Biochemist: The target is a host attachment protein from an Anaerolineae bacterium, possibly just one domain of it: MKKEVGLWIDHRQAIIVTLNDGTESIERVEADFEKRGSNSSDVQTASESSLRIDLAEDKHERHTAEMVNHYYEAVATQLKDATELLIMGPGPAKSEFQKHLENHRFNGAILGVEAADNMSDAQIAAKVRQEFKQHVH

The starting binder is a nanobody, numbered sequentially along its chain: QVQLVESGGGLVQAGGSLRLSCAASGYGLILVVMGWYRQAPGKERELVAGIIAFDGSTYYADSVKGRFTISRDNAKNTVYLQMNSLKPEDTAVYYCAAKVYDGPFETYWGQGTQVTVSS

Modelled complex:
């Protein structure tokens, strides 16, 4: 059975439109790059070397990359049964996510990776419907 | 690209207060580290205060501890520096700087805002 999915993605959120046998659903995955409980009274003191922005340590970059990977894993989980996937977005996340899927046993067909500006959920859904209509076999 | 826009500088009497703001703009950017540097005439630029985006950990130079407070509004991608009990030696151009992930990891600097503390 065909499960056609359109994905709009940036580094903050992913909007997932699924077309499945005449039905349409929209799911959202949001990135969370903040430590839980950061509002508490135990806010930590950082060292000067950790906060030298011109010399920022590789560990902060590596941690950020791990968080981006975790976000892409969460998005990929929502796509596990997709047979066809169209990826779009305004920035580099679309190409990064495509590469993530290729490295992580995605079983569907990636039909395209397209630039797309910010759009409402309704605009994204309409674009997804139109794109899969044009790819009818 | 990412742009850092500072505001809040100006002239103030010794003992007074100012609040600096630094807003980061750009699609879906991820802030890693943000901070405030300052440079007085004839001196090297120095780190005044900084904050790690993930856990909110902060740093303050010894010369400003207890007087300056850095904070972040994550919804606005904005960092603030509350400067209290200002002294003439705090007079400098204050720069916002950030390490950002926007595909590559990059460092950006604001244009600077003048803070002048008169006696």
């Amino acid at each position: 059975m065909k499960k056609e999915v359109g994905l709009w993605i940036d580094h903050r959120q992913a909007i997932i439109v699924t077309l499945n046998d005449g039905t349409e659903s929209i799911e959202r995955v949001e990135a969370d790059f903040e430590k839980r409980g950061s509002n508490s009274s135990d806010v930590q003191t950082a060292s000067e070397s950790s906060l030298r922005i011109d010399l920022a340590e590789d560990k902060h970059e590596r941690h950020t990359a791990e968080m981006v990977n975790h976000y892409y894993e969460a998005v990929a989980t929502q796509l596990k049964d997709a047979t066809e996937l169209l990826i779009m977005g305004p920035g580099p996340a679309k190409s990064e996510f495509q590469k993530h899927l290729e490295n992580h046993r995605f079983n569907g067909a990636i039909l395209g990776v397209e630039a797309a500006d910010n759009m409402s959920d309704a605009q994204i859904a309409a674009k997804v419907r139109q794109e899969f209509k044009q790819h009818v076999h | 690209q990412v742009q850092l826009v500072e505001s809040g500088g100006g002239l103030v009497q010794a003992g007074g207060s100012l609040r600096l703001s630094c807003a980061a703009s750009g699609y879906g950017l991820i802030l890693v580290v943000m901070g405030w540097y300052r440079q007085a005439p004839g001196k090297e630029r120095e780190l005044v205060a900084g904050i790690i985006a993930f856990d909110g950990s902060t740093y303050y130079a010894d010369s400003v501890k207890g007087r300056f407070t850095i904070s972040r509004d994550n919804a606005k991608n904005t960092v603030y520096l509350q400067m209290n009990s200002l002294k003439p030696e705090d007079t400098a151009v204050y720069y916002c700087a950030a390490k950002v992930y926007d595909g590559p990891f990059e460092t950006y600097w604001g244009q600077g805002t003048q803070v002048t503390v008169s006696s």

Where does it sit?

Structural biologist: Its three CDR loops and some framework cover the target's helical residues L51, H60, E61, T64 and E96, the strand Q44 to A46, and loops bearing H11, K35 and I53. Structures and outcomes here are computed, not measured, with each effect drawn from comparing predicted interfaces. Each round modifies the parent sequence, the best binder so far.

Biochemist: Does I51V + A97Y + D102A gain or lose affinity?

Structural biologist: It is predicted to lose affinity. In CDR3, A97 rests against target I53, whereas tyrosine hydrogen-bonds to target E57. The binder shifts, and its V33 and Y37 lose their hold on target I53. The ring may be too bulky, though the other substitutions, at marginal contacts, could contribute.

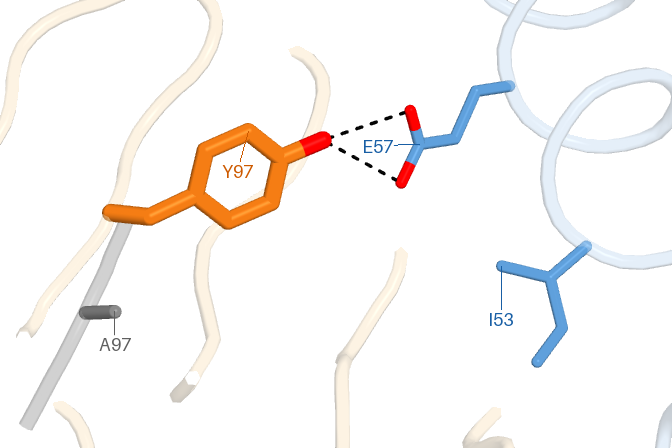
A97Y near target I53 and E57, with the old side chain gray, the new one orange and target residues blue. Each close-up shows one of several predicted models, with close polar atoms joined by dashes; the text counts only contacts that most of the models share.

Biochemist: How does L29M + G35R + S57D bind compared with the parent sequence?

Structural biologist: More weakly, in the model. R35 forms a salt bridge with target E57, but position 29 loses its backbone bond to target R12, and position 57 leaves target A46. The binder again shifts, which suggests that a new charge pair cannot repay the lost contacts.

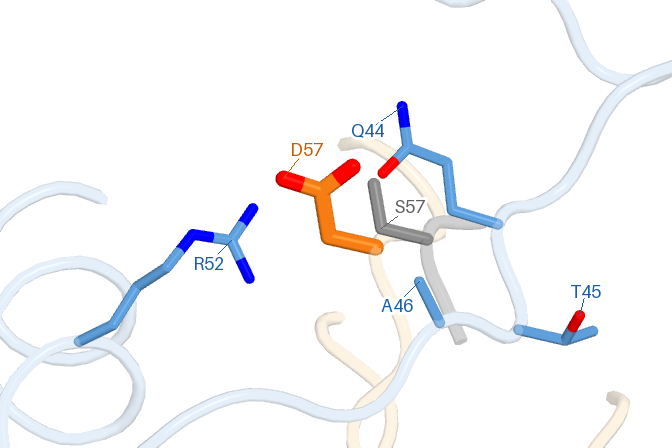
S57D with target Q44, T45, A46 and R52.

Biochemist: Would ordering Y59H give me a better binder?

Structural biologist: No, the prediction is an equivalent one, so the parent sequence stays. This CDR2 ring still lies against target E48 and L51, exchanging a hydrogen bond to E48 for one to the backbone of target A46. Either polar ring seems to serve.

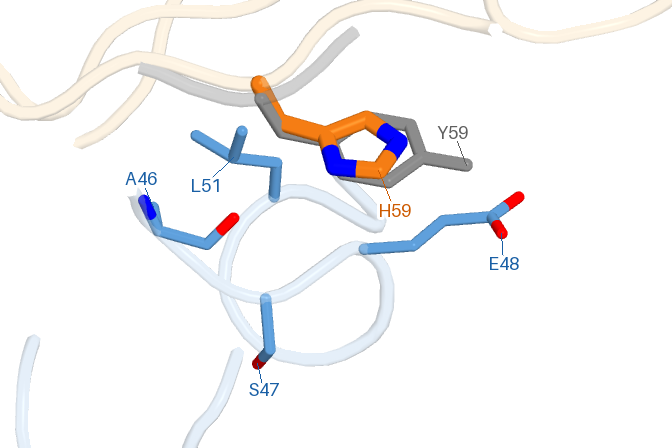
Y59H with target A46, S47, E48 and L51.

Biochemist: Does binding survive T58S + Y101E intact?

Structural biologist: No, predicted binding weakens sharply, and the binder cannot be placed reliably. T58 pairs with the target strand through backbone atoms, which serine retains. Y101 in CDR3 covers target H11, T64 and V68 and hydrogen-bonds to target E96. Removing that ring and putting an acid near another acid is the likelier problem.

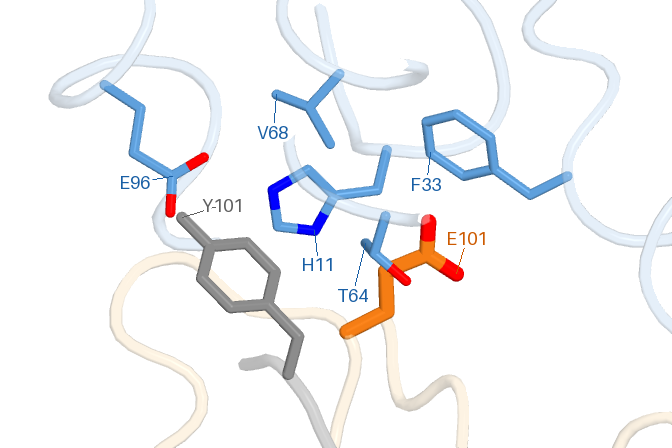
Y101E with target H11, F33, T64, V68 and E96.

Biochemist: Is V32Q + Y59D better, worse or a tie?

Structural biologist: Far worse by prediction, with no dependable arrangement. V32 in CDR1 nestles against target H60 and T64, where glutamine would be longer and polar. Aspartate at 59 would replace a ring with negative charge beside target E48. Either could be responsible.

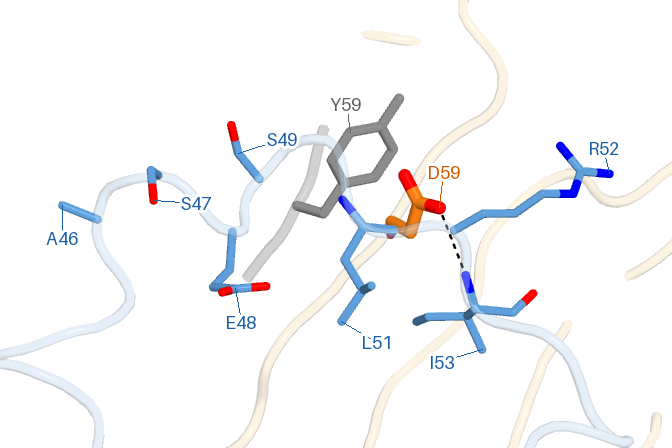
Y59D with the target stretch from A46 to I53.

Biochemist: Which way does affinity move with A97Y + A98I + Y101Q?

Structural biologist: Steeply down, the model says, and the placement becomes uncertain. Two alanines near target I53 grow bulky while position 101 loses its ring, so crowding and lost packing are both plausible.

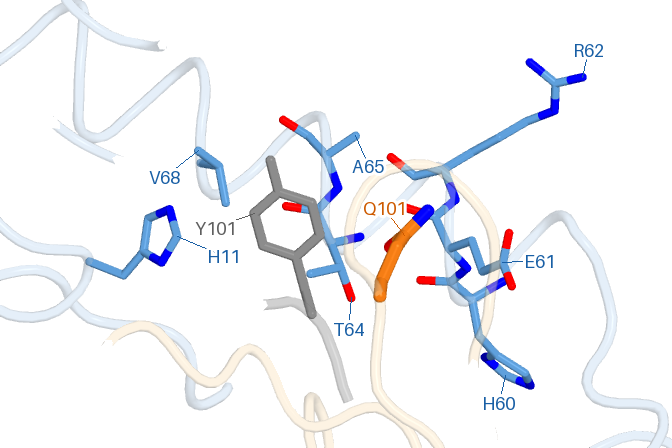
Y101Q, with the variant laid onto the earlier design's pose, near target H11, T64 and V68.

Biochemist: Describe how G28L + K99L binds.

Structural biologist: It is expected to bind more weakly than the parent sequence. Leucine at 99 still touches target A56 but cannot keep lysine's salt bridge to target E61. In CDR1, position 28 loses its backbone bond to target H11 and only grazes target D10 and R12. The binder shifts, too.

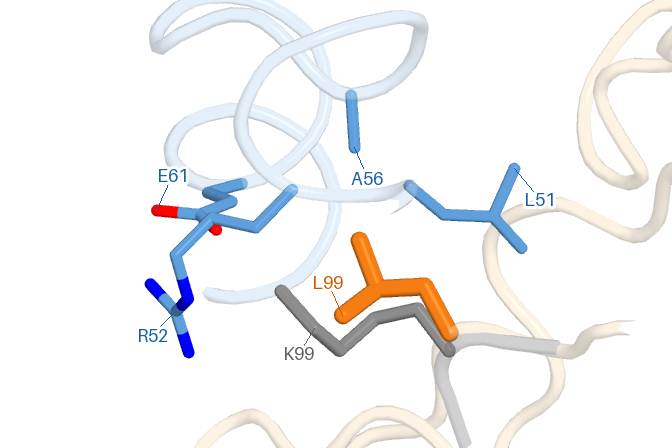
K99L, with the old binder laid onto the new pose, near target L51, R52, A56 and E61.

Biochemist: Would I30F + F54V + G103P be a better binder to order?

Structural biologist: No, a much worse one in the prediction, lacking any convincing fit. I30 sits against target H11 and F33, while F54 in CDR2 spans target F33 to K35, H63 and M67. Enlarging one, shrinking the other and stiffening CDR3 with proline could each disturb the interface.

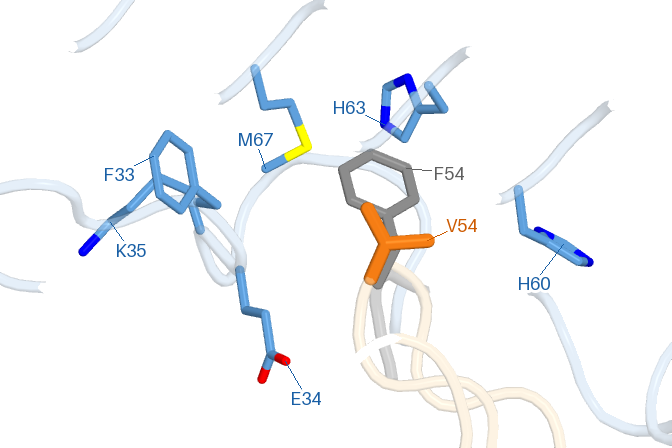
F54V with target F33, E34, K35, H60, H63 and M67.

Biochemist: Does binding hold up under F105S?

Structural biologist: No, modelled binding weakens. This CDR3 phenylalanine lies across target E61 and T64. Serine gains hydrogen bonds to E61 but leaves T64, and binder F54 loses contact with target E34 and K35. Covering this helix apparently matters more than hydrogen-bonding to it.

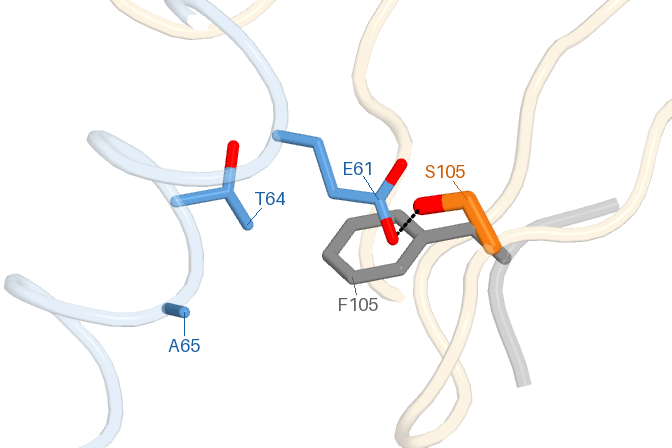
F105S with target E61, T64 and A65.

Biochemist: How would you label G103D: better, worse or tied?

Structural biologist: Far worse, as computed, with no trustworthy placement. G103 only brushes target H11, P92 and E96, yet this single substitution is enough. Aspartate may repel E96, or CDR3 may need a backbone shape that glycine allows.

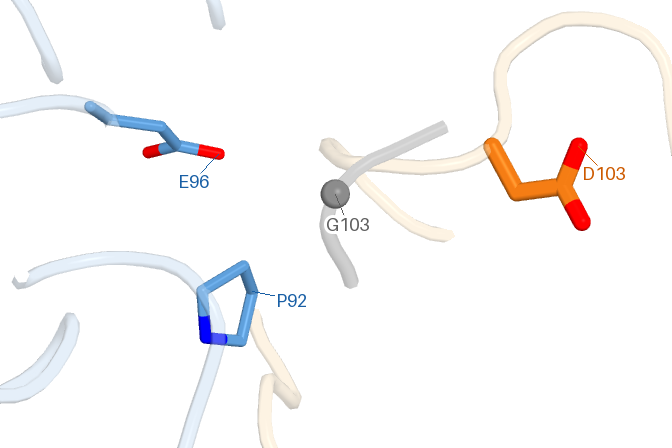
G103D, with the variant laid onto the earlier design's pose, near target P92 and E96.

Biochemist: Does Y27W gain or lose affinity?

Structural biologist: Neither, in the model. The larger CDR1 ring keeps target N118 and also reaches target P90. That extra contact brings no clear benefit, and tyrosine stays.

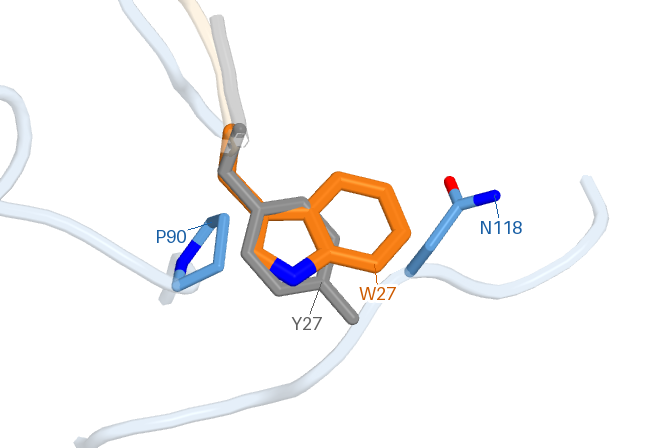
Y27W with target P90 and N118.

Biochemist: How does F105H compare with the parent sequence?

Structural biologist: Its predicted binding is much weaker. Histidine leaves target T64 and scarcely meets target E61, while binder Y101 loses its bond to target E96. Taken with serine, this suggests a need for a hydrophobic ring, though the contacts don't fully explain why histidine fares worse.

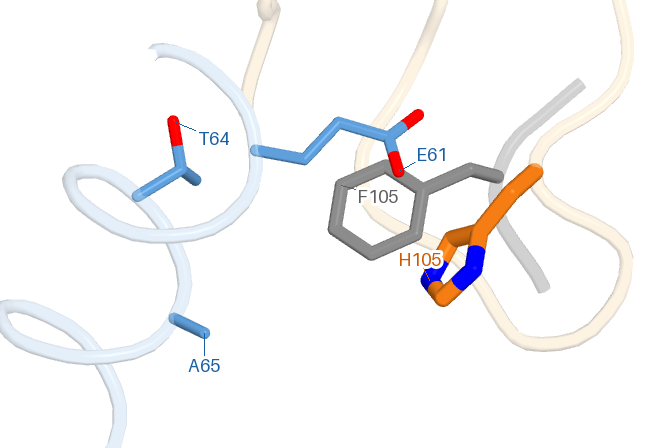
F105H with target E61, T64 and A65.

Biochemist: Would ordering G28A + F54Y get me a better binder?

Structural biologist: Yes, a better predicted binder, and it becomes the parent sequence. Alanine trades glycine's backbone bond to target H11 for packing against target D10 and R12. Y54 keeps target H63 and M67 and gives up target F33 to K35, but now touches and hydrogen-bonds to target H60. Both small additions may fit available space, and their effects cannot be separated.

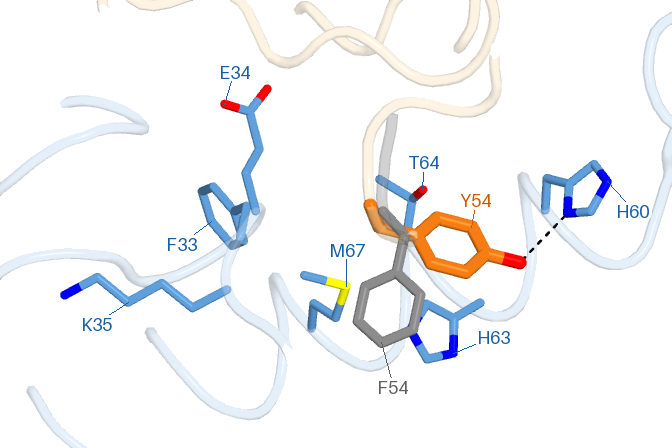
F54Y with target F33, K35, H60, H63 and M67.

Biochemist: Does binding come through Y59F + Y101L intact?

Structural biologist: No, it falls heavily in the prediction, and the binder has no reliable position. Y59 lies against target E48 and L51, which phenylalanine could plausibly still do. Leucine at 101 has neither the ring that covers target H11 and V68 nor the hydroxyl for target E96, making it the stronger suspect.

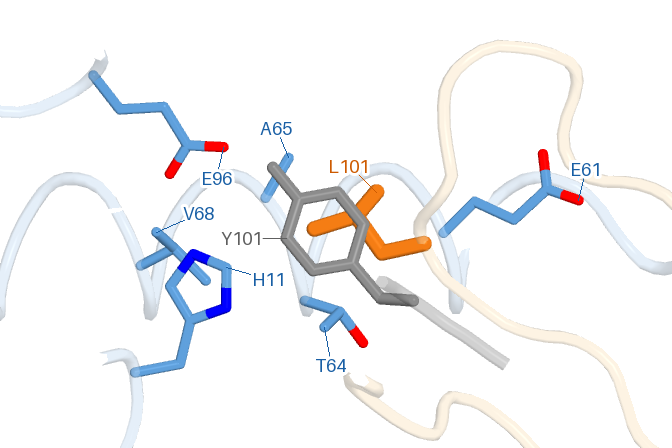
Y101L with target H11, T64, V68 and E96.

Biochemist: Better, worse or a tie for T107N?

Structural biologist: Better, as modelled, so it joins the parent sequence. Like threonine, this CDR3 asparagine touches target I53 and hydrogen-bonds to its backbone. Binder L47 picks up target R52, while binder K99 loses a bond to the backbone of target L55. These contacts don't clearly explain the gain.

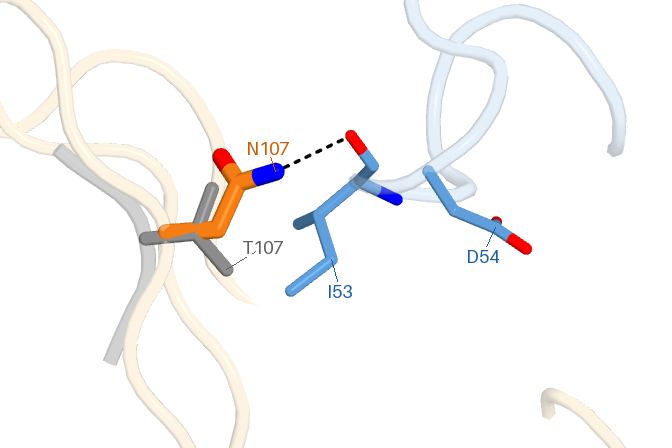
T107N with target I53 and D54.

Biochemist: Is affinity gained or lost with Y27W + Y54D?

Structural biologist: A great deal is predicted to be lost. D54 still hydrogen-bonds to target H60 but no longer packs against it or target M67. W27 moves to target G91 and P92, abandoning the bond that Y27 now makes to target D10. Y27W alone is neutral in the starting sequence, which points toward Y54D, although the background differs.

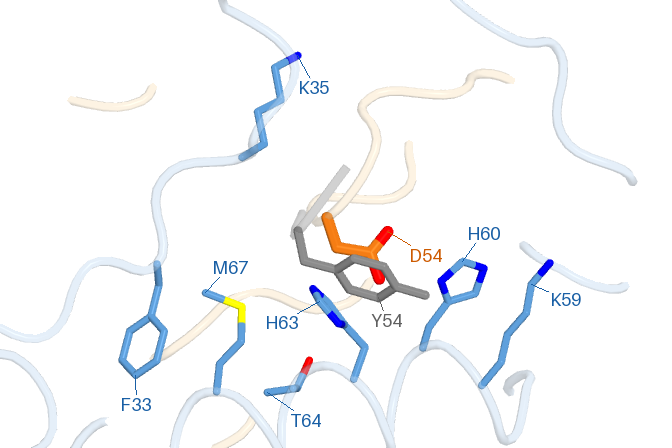
Y54D with target H60, H63 and M67.

Biochemist: How does L29F + I52V + Y59H bind?

Structural biologist: More tightly, by prediction, and all three are carried forward. F29 restores a backbone bond to target R12 that the parent sequence lacks. V52 keeps target L51 and H60, H59 keeps target E48 and L51, and framework Y37 gains a bond to the backbone of target L51. The trimmed side chains may let the binder settle, but no one substitution can take the credit.

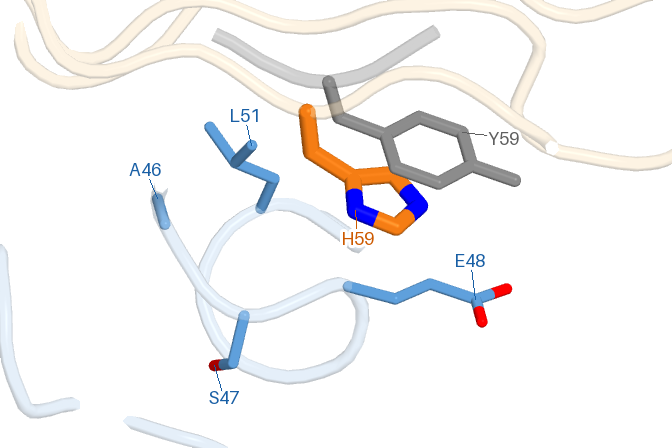
Y59H with target A46, S47, E48 and L51.

Biochemist: Would Y27I + Y101F be a better one to order?

Structural biologist: No, it is expected to be far worse. I27 loses target D10, P90 and N118. F101 keeps its packing but cannot hydrogen-bond to target E96, and binder Y37 loses its bonds to the target backbone. Either tyrosine, or both, may help seat the binder.

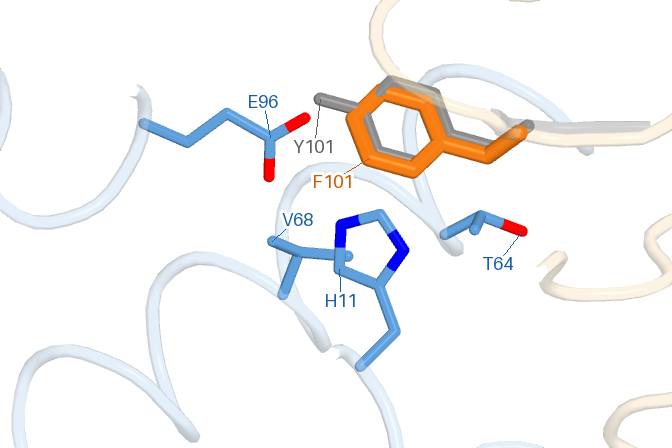
Y101F with target H11, T64, V68 and E96.

Biochemist: Which design comes out best overall?

Structural biologist: G28A + L29F + I52V + F54Y + Y59H + T107N, with a confidently modelled interface and far better predicted binding than the start: QVQLVESGGGLVQAGGSLRLSCAASGYAFILVVMGWYRQAPGKERELVAGIVAYDGSTHYADSVKGRFTISRDNAKNTVYLQMNSLKPEDTAVYYCAAKVYDGPFENYWGQGTQVTVSS

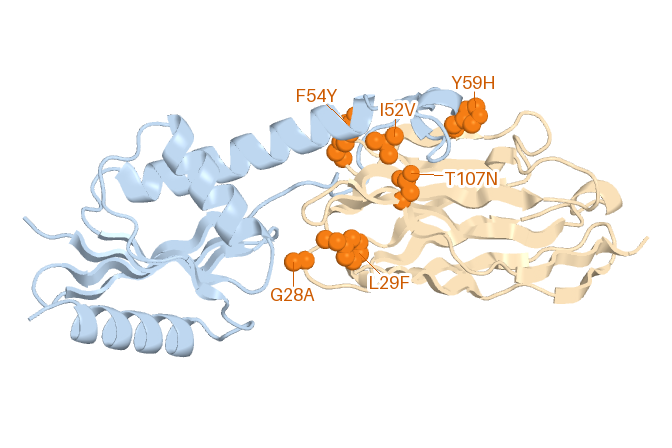
The final complex, with the target pale blue, the binder pale orange and side chains that differ from the start as orange spheres.

Biochemist: So what does this target want from a binder?

Structural biologist: The predictions favor aromatic cover along the target helix from H60 to V68: binder Y54, F105 and Y101, the last also hydrogen-bonding to target E96. Every variant lacking Y101 does far worse, though each carries other substitutions too.

Around target L51 and I53, they favor compact binder residues at 33, 52 and 97, with Y37 and N107 bonding to the target backbone and tyrosine or histidine at 59. The best design also keeps K99 paired with target E61, Y27 bonded to target D10, and T58 along the target strand.

Avoid replacing G103 with aspartate or F105 with serine or histidine, the clearest predicted losses. With less certainty, avoid bulk near target I53, acids in place of interface rings, and new polar contacts bought at the cost of packing.